Biochemist: The target is a pyridoxamine 5'-phosphate oxidase family protein from Spiribacter halobius, possibly just one domain: MIQACAARSTTVTRHQTQPAYRRVRRHPERASYCVEDAYSILDEALVAHVSFTMDARPFIVPMGFARDGNRLLLHGARGSRICRQLAKGIPATVAVTLLDGLVLARSTFHHSMNYRSVVVFGQCEPITDIEDKDKGLELLVEHIVPGRSQDARRPTRQELEATGLLAMPIEDFSIKRRSGPPVDDPADLDFPCWAGVLPTHLALGQPQPDSNGPPPPECPDYVERYRR

The starting design is an 85-residue minibinder: MAIYYKLAIVIPKGNEELAIGPMRLTREQLEEFLRDFFDAIEGVEGITVTISIERIEEPPAPKKRLENIKLYMESHMEKVREFLS

Structure prediction before any mutation:
Amino acid sequence: MIQACAARSTTVTRHQTQPAYRRVRRHPERASYCVEDAYSILDEALVAHVSFTMDARPFIVPMGFARDGNRLLLHGARGSRICRQLAKGIPATVAVTLLDGLVLARSTFHHSMNYRSVVVFGQCEPITDIEDKDKGLELLVEHIVPGRSQDARRPTRQELEATGLLAMPIEDFSIKRRSGPPVDDPADLDFPCWAGVLPTHLALGQPQPDSNGPPPPECPDYVERYRR
Amino acid sequence: MAIYYKLAIVIPKGNEELAIGPMRLTREQLEEFLRDFFDAIEGVEGITVTISIERIEEPPAPKKRLENIKLYMESHMEKVREFLS
Repeated sequence: MIQACAARSTTVTRHQTQPAYRRVRRHPERASYCVEDAYSILDEALVAHVSFTMDARPFIVPMGFARDGNRLLLHGARGSRICRQLAKGIPATVAVTLLDGLVLARSTFHHSMNYRSVVVFGQCEPITDIEDKDKGLELLVEHIVPGRSQDARRPTRQELEATGLLAMPIEDFSIKRRSGPPVDDPADLDFPCWAGVLPTHLALGQPQPDSNGPPPPECPDYVERYRR
Repeated sequence: MAIYYKLAIVIPKGNEELAIGPMRLTREQLEEFLRDFFDAIEGVEGITVTISIERIEEPPAPKKRLENIKLYMESHMEKVREFLS
């Protein structure tokens, strides 16, 4: 079995014996968990950008997505030109990026960001079976808001027919990531300015109830306690 | 049944890391990619690379998948060159 991407390393999750540091995670056995690292990034992210070429011109569009095992589900309007072109199986690329921090060095030349990104290469196939499409759209809802699909009204057949759903295998991909502090030239270590990492994260605001219609029920727990 | 090689490469560079693959390649494709890869790193000092290759036996891949793999090989190689530049 080929150990994917040498995400290294990664062996960590299966072992759960690791100490506080992960230097061993850079060895060949860590590489066997690259797929799991890709899945972790995809499962955390909420926005994907899909790139492709039509008529010798590049396109990139944001699309709703979710991971379904070893494939990506992509959501859009069925009749749109973009969904129709992707459904033909043209080569496409799906990119996902998480921004983890701003890295401030003593020199601006060494400023950077901490991030985790996945780029998946492949081609899409349409999901046209109504029952499969219903299940896939449920996965999309659960990806974005766990617990919501049991509450909201399910789509009707007409709504399912109007919605485009595409699948792309997660078989060819790359991961790029950075973590850790700024790295200054040694000569700059005495320069008297603050250097460090400003961590970033998705911030969630207060839920804003819809004011249309009857007084709403209480904000559900899966909204109140939402975490990403 | 056909024989393929799953290729994955990890390149650490300071606090950054690029990982590509897995790519399911024929022997000829594997040799081609590795040749290009070693050419790309030839002058890079202090480089550390982890390369994983697993020989697998699977039913022959669909023709369309085999045609697409050349594009993915090129895309991965461009990422390698950019990362090392």

How does it sit?

Structural biologist: Its second strand pairs backbone to backbone with the target's Phe173, Ile175 and Arg177. Its second helix lies across the target's Phe121, Gly122 and Gln123. All structures and outcomes here are computed predictions, plausible but untested.

Biochemist: The first step is R24K, in a binder loop where arginine grazes the target's Glu171 and Asp172.

Structural biologist: It scores level with the start, which remains the running best. The pose shifts, and lysine keeps the positive charge but finds no steady partner.

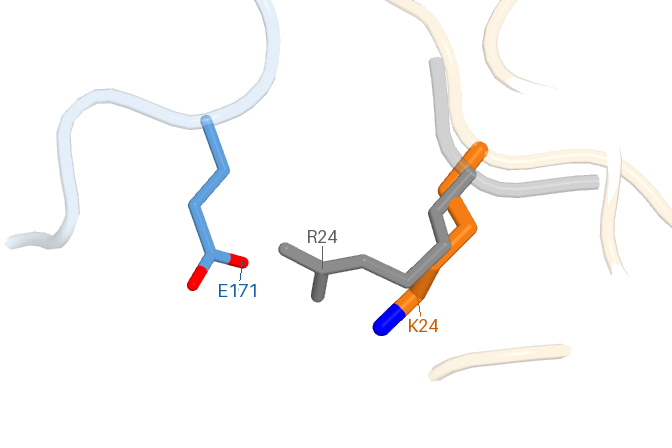
R24K near the target's Glu171, with the old side chain gray, the new one orange and target residues blue. Each close-up shows one of several predicted models, with close polar atoms joined by dashes; the text follows the consensus of the predictions, so the two can differ.

Biochemist: And E54Q? That glutamate, on the binder's third strand, brushes the target's Met1.

Structural biologist: Removing the charge makes no real difference to the score. The variant's pose is too uncertain to interpret.

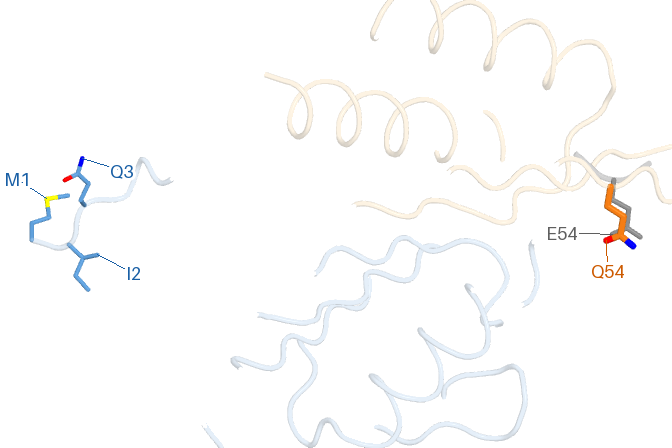
E54Q with the target's Met1, Ile2 and Gln3.

Biochemist: What about a hydrophobic side chain there, E54I?

Structural biologist: Another tie, again without a reliable pose. Glutamate's faint contact probably contributes little.

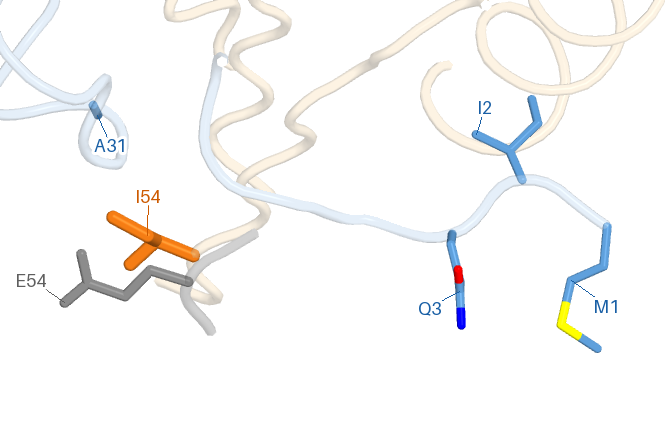
E54I with the target's Met1, Ile2, Gln3 and Ala31.

Biochemist: R24M returns to the binder arginine beside the target's acidic pair.

Structural biologist: That is inferior by the score, and its placement is uncertain. Since lysine is tolerated, the lost positive charge may matter.

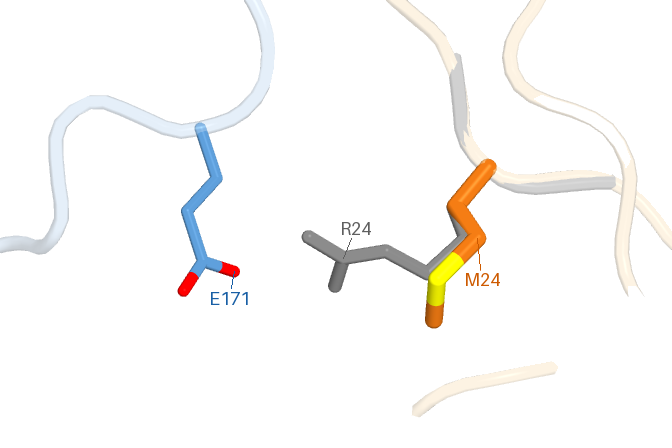
R24M, laid onto the earlier design's pose, near the target's Glu171.

Biochemist: V10A trims a valine on the binder's first strand that just reaches the target's Arg8.

Structural biologist: The score hardly moves. In a shifted pose, alanine skims the target's Arg26 and Ser32, and binder Leu18 meets the target's Lys176, to no evident benefit.

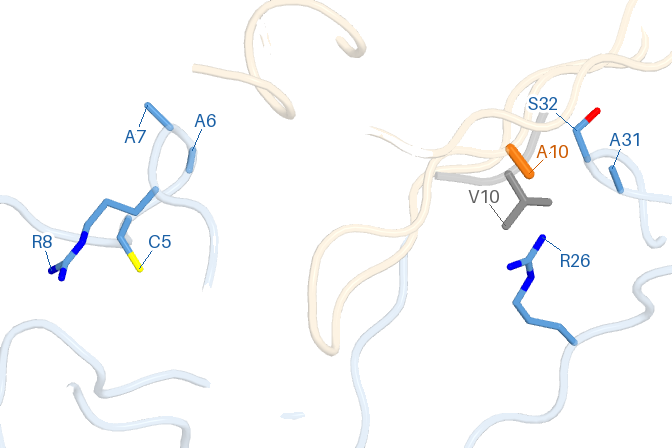
V10A with target residues including Arg8, Arg26 and Ser32.

Biochemist: On the same strand, A8R replaces an alanine with no lasting target contact.

Structural biologist: Predicted binding is essentially unchanged, so we still keep the start. The pose moves, and arginine hydrogen-bonds to the backbone of the target's Ala31 and rests against Cys34. Extra contacts need not mean a better design.

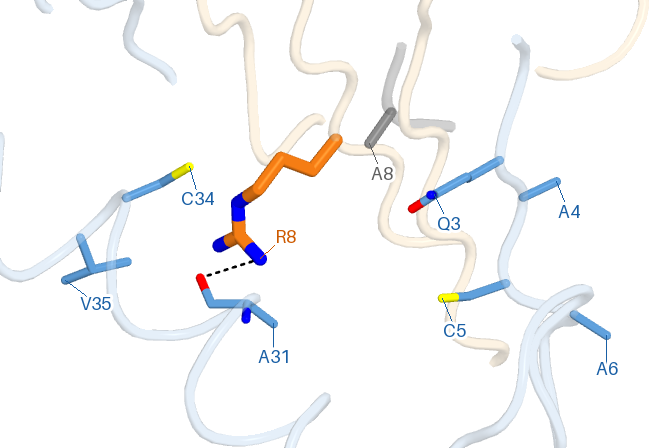
A8R with target residues including Ala31 and Cys34.

Biochemist: K79L is in the binder's second helix, where lysine lies against the target's Val119 and Phe121.

Structural biologist: This swap is predicted to strengthen binding and becomes the running best. Leucine keeps the Phe121 contact, and probably suits that greasy surface better than a charged side chain. As the pose adjusts, binder Pro22, Leu71 and Tyr72 gain contacts with the target's Ala31, Pro91 and Gln123, respectively.

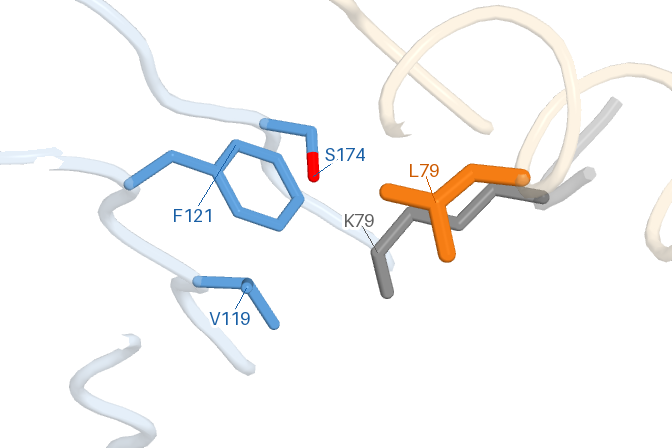
K79L with the target's Val119, Phe121 and Ser174.

Biochemist: Binder Ala8 now touches the target's Ala31. What does A8Q do?

Structural biologist: It scores below the running best. Glutamine reaches the target's Cys34, but the pose shifts and binder Pro22 leaves Ala31. Size alone is a poor explanation, since arginine is tolerated in the starting design.

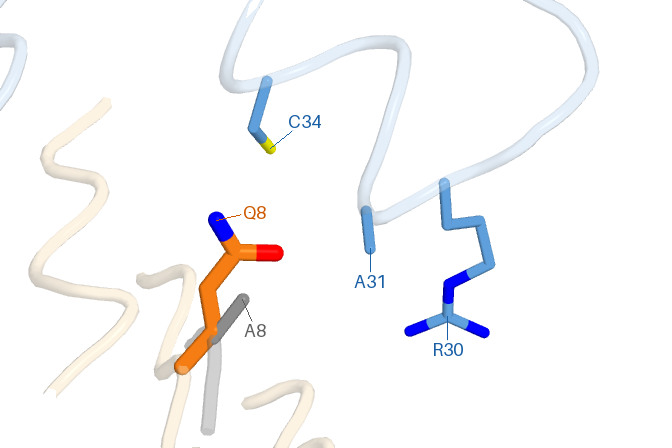
A8Q with the target's Arg30, Ala31 and Cys34.

Biochemist: E17H alters the binder's pairing strand, where glutamate makes both backbone hydrogen bonds and a salt bridge with the target's Arg177.

Structural biologist: It is predicted to destabilize the complex. No dependable pose emerges, but losing the negative charge opposite Arg177 is a plausible cause.

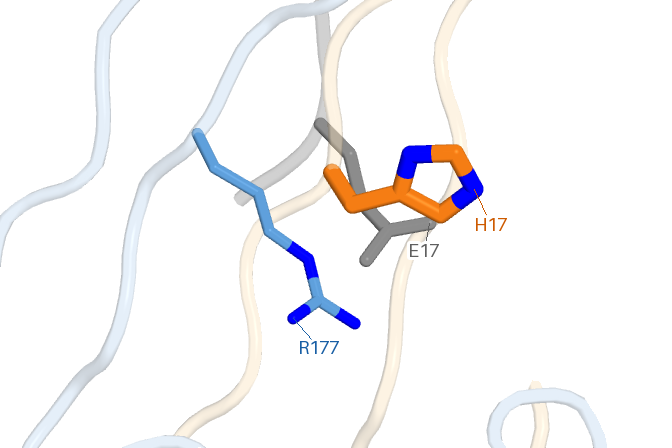
E17H with the target's Arg177.

Biochemist: Then H76L, in the binder's second helix. Histidine sits against the target's Phe121, Asp172 and Phe173.

Structural biologist: It is far superior by the score, and we carry it forward. Leucine retains those neighbors and adds the target's Ser174. A nonpolar side chain likely buries more easily beside the phenylalanines than polar histidine does. At the target's Gln123, binder Tyr72 gains packing while binder Asn68 loses its hydrogen bond.

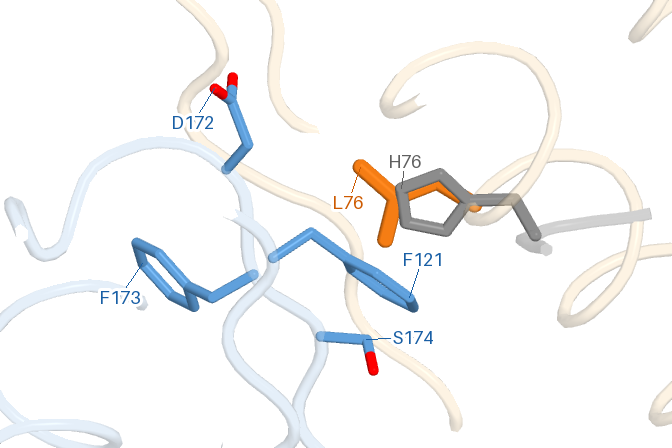
H76L with the target's Phe121, Asp172, Phe173 and Ser174.

Biochemist: Binder Arg24 now forms a salt bridge with the target's Glu171. How does R24F fare?

Structural biologist: It is predicted to weaken binding. Phenylalanine holds on to nothing, and binder Pro22, Arg65 and Leu76 each lose some packing, though binder Glu17 gains a salt bridge with the target's Arg30. Like methionine, it suggests that a positive charge suits this acidic neighborhood.

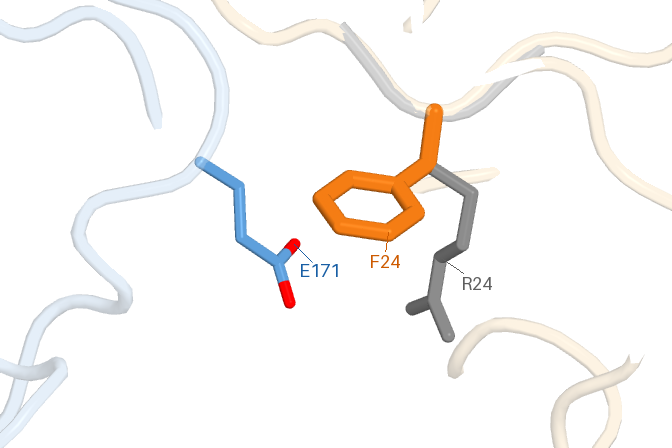
R24F near the target's Glu171.

Biochemist: E16K reverses a charge on the binder's pairing strand. Glutamate hydrogen-bonds to the target's Tyr115 and leans on Arg178.

Structural biologist: It scores about even with the running best. Lysine stays against Arg178 but loses the hydrogen bond, which therefore looks dispensable.

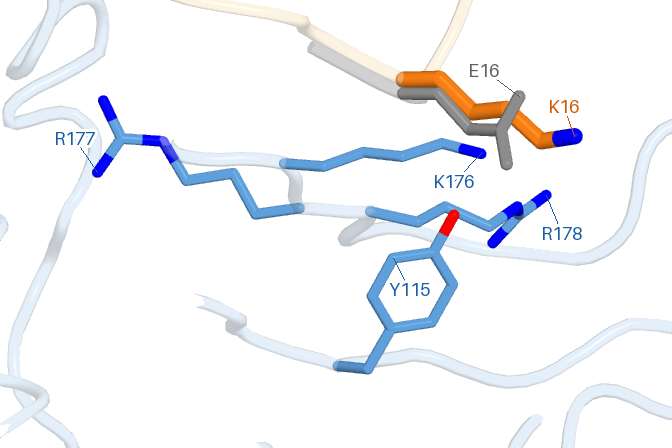
E16K with the target's Tyr115, Lys176, Arg177 and Arg178.

Biochemist: M23G removes a side chain in the binder's loop that only grazes the target's Glu171 and Asp172.

Structural biologist: The swap is predicted to stabilize the complex, giving a new running best. Glycine's backbone hydrogen-bonds to Glu171's backbone and to Asp172, so its flexibility may let the strand pairing extend. The pose shifts too: binder Ala8, Ile20 and Ser52 meet the target's Cys34, Ser174 and Arg30, respectively, while binder Pro22 leaves the target's Ala31, Val35 and Phe173.

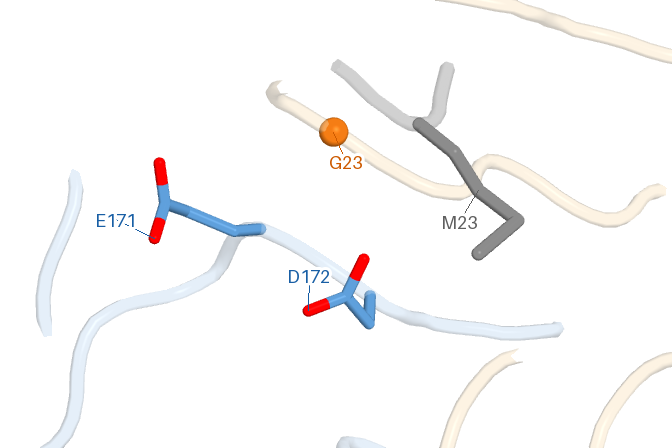
M23G with the target's Glu171 and Asp172.

Biochemist: E16D shortens the binder glutamate that contacts the target's Tyr115 and Arg178.

Structural biologist: It scores neither above nor below. With the pose shifted, aspartate keeps Arg178 and gives up Tyr115, as lysine does. Neither that hydrogen bond nor the charge seems decisive.

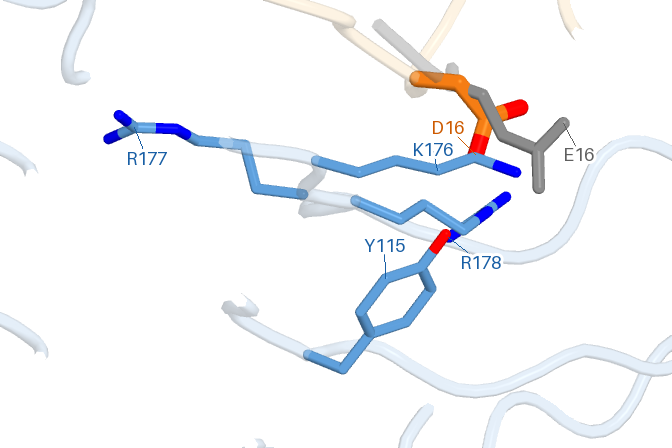
E16D with the target's Tyr115, Lys176, Arg177 and Arg178.

Biochemist: And P22F? This proline ends the binder's pairing strand and now scarcely reaches the target's Glu171 and Asp172.

Structural biologist: It scores above the running best and takes its place. Phenylalanine settles against Asp172, perhaps covering surface that proline cannot. Binder Tyr72 loses Asp172, and binder Leu76 trades the target's Phe173 for Ser174, so the cause may extend beyond the ring.

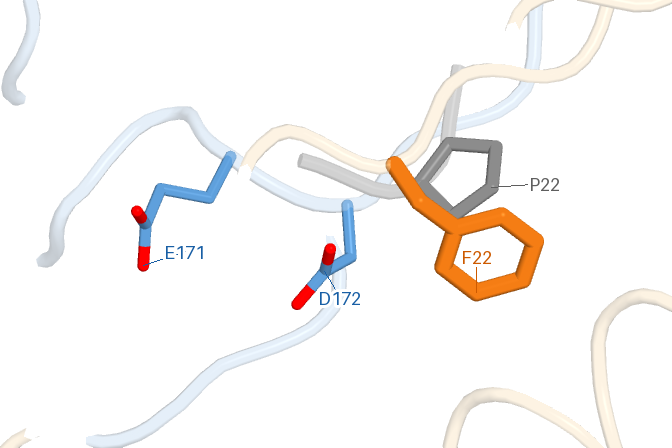
P22F with the target's Glu171 and Asp172.

Biochemist: K64A shortens a lysine in the binder's second helix that rests on the target's Gly89 and Gln123.

Structural biologist: There is no appreciable change in predicted binding, so lysine stays. Alanine still touches Gln123, and the Gly89 contact seems expendable.

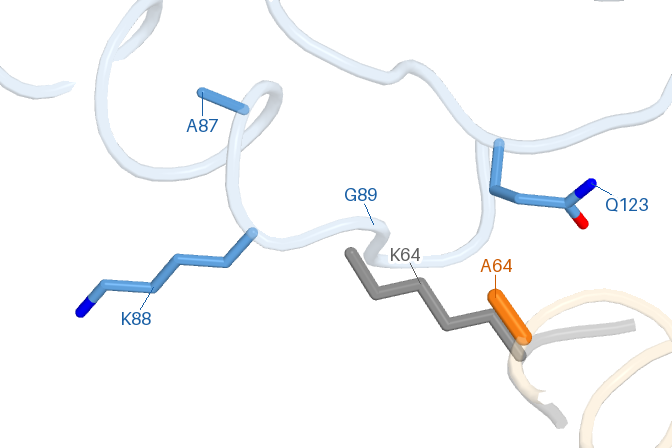
K64A with the target's Ala87, Lys88, Gly89 and Gln123.

Biochemist: What about V10A on this background, where the binder's valine has no steady target partner?

Structural biologist: It ties again and is not kept. Alanine brushes the target's Arg26 and Tyr33, and binder Ser52 picks up the target's Ala31. Position 10 appears peripheral.

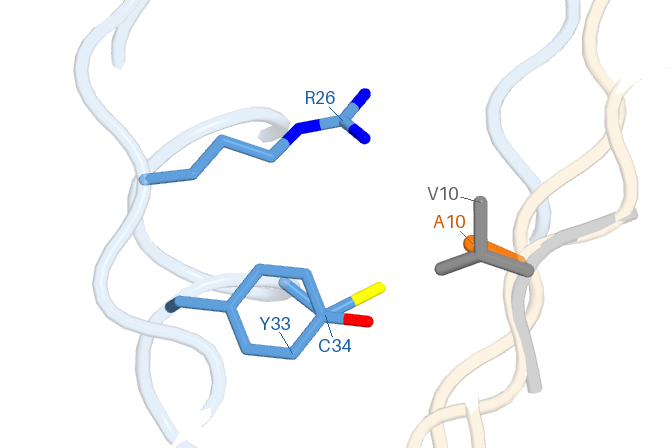
V10A with the target's Arg26, Tyr33 and Cys34.

Biochemist: Which design is best overall?

Structural biologist: The one carrying K79L, H76L, M23G and P22F, which scores far above the start and has a confidently predicted interface: MAIYYKLAIVIPKGNEELAIGFGRLTREQLEEFLRDFFDAIEGVEGITVTISIERIEEPPAPKKRLENIKLYMESLMELVREFLS

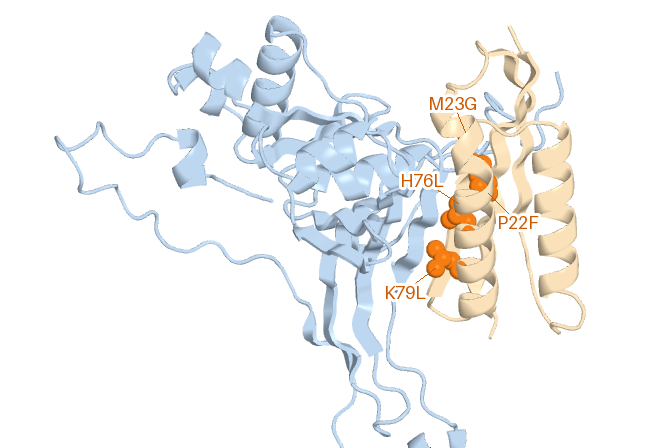
The final complex, with the target pale blue, the binder pale orange and side chains that differ from the start as orange spheres.

Biochemist: So what does this target want from a binder?

Structural biologist: The predictions favor a strand paired along the target's stretch from Glu171 to Ser179, through the backbones of binder residues 15, 17, 19, 21 and 23. They favor glycine at binder position 23, phenylalanine at 22, glutamate at 17 facing the target's Arg177, and a positive side chain at 24 near the target's Glu171.

On the binder's helix, they favor leucines at 76 and 79 against the target's Phe121, with the largest gain at 76. Binder Tyr72 also covers that ring, while binder Arg65 forms salt bridges with the target's Glu171 and Asp172, though neither position is varied here.

Binder positions 10, 16, 54 and 64 tolerate the swaps tried, without gain. The predictions argue against histidine at 17, hydrophobic replacements at 24, glutamine at 8, and leaving polar side chains at 76 and 79 on the target's hydrophobic patch.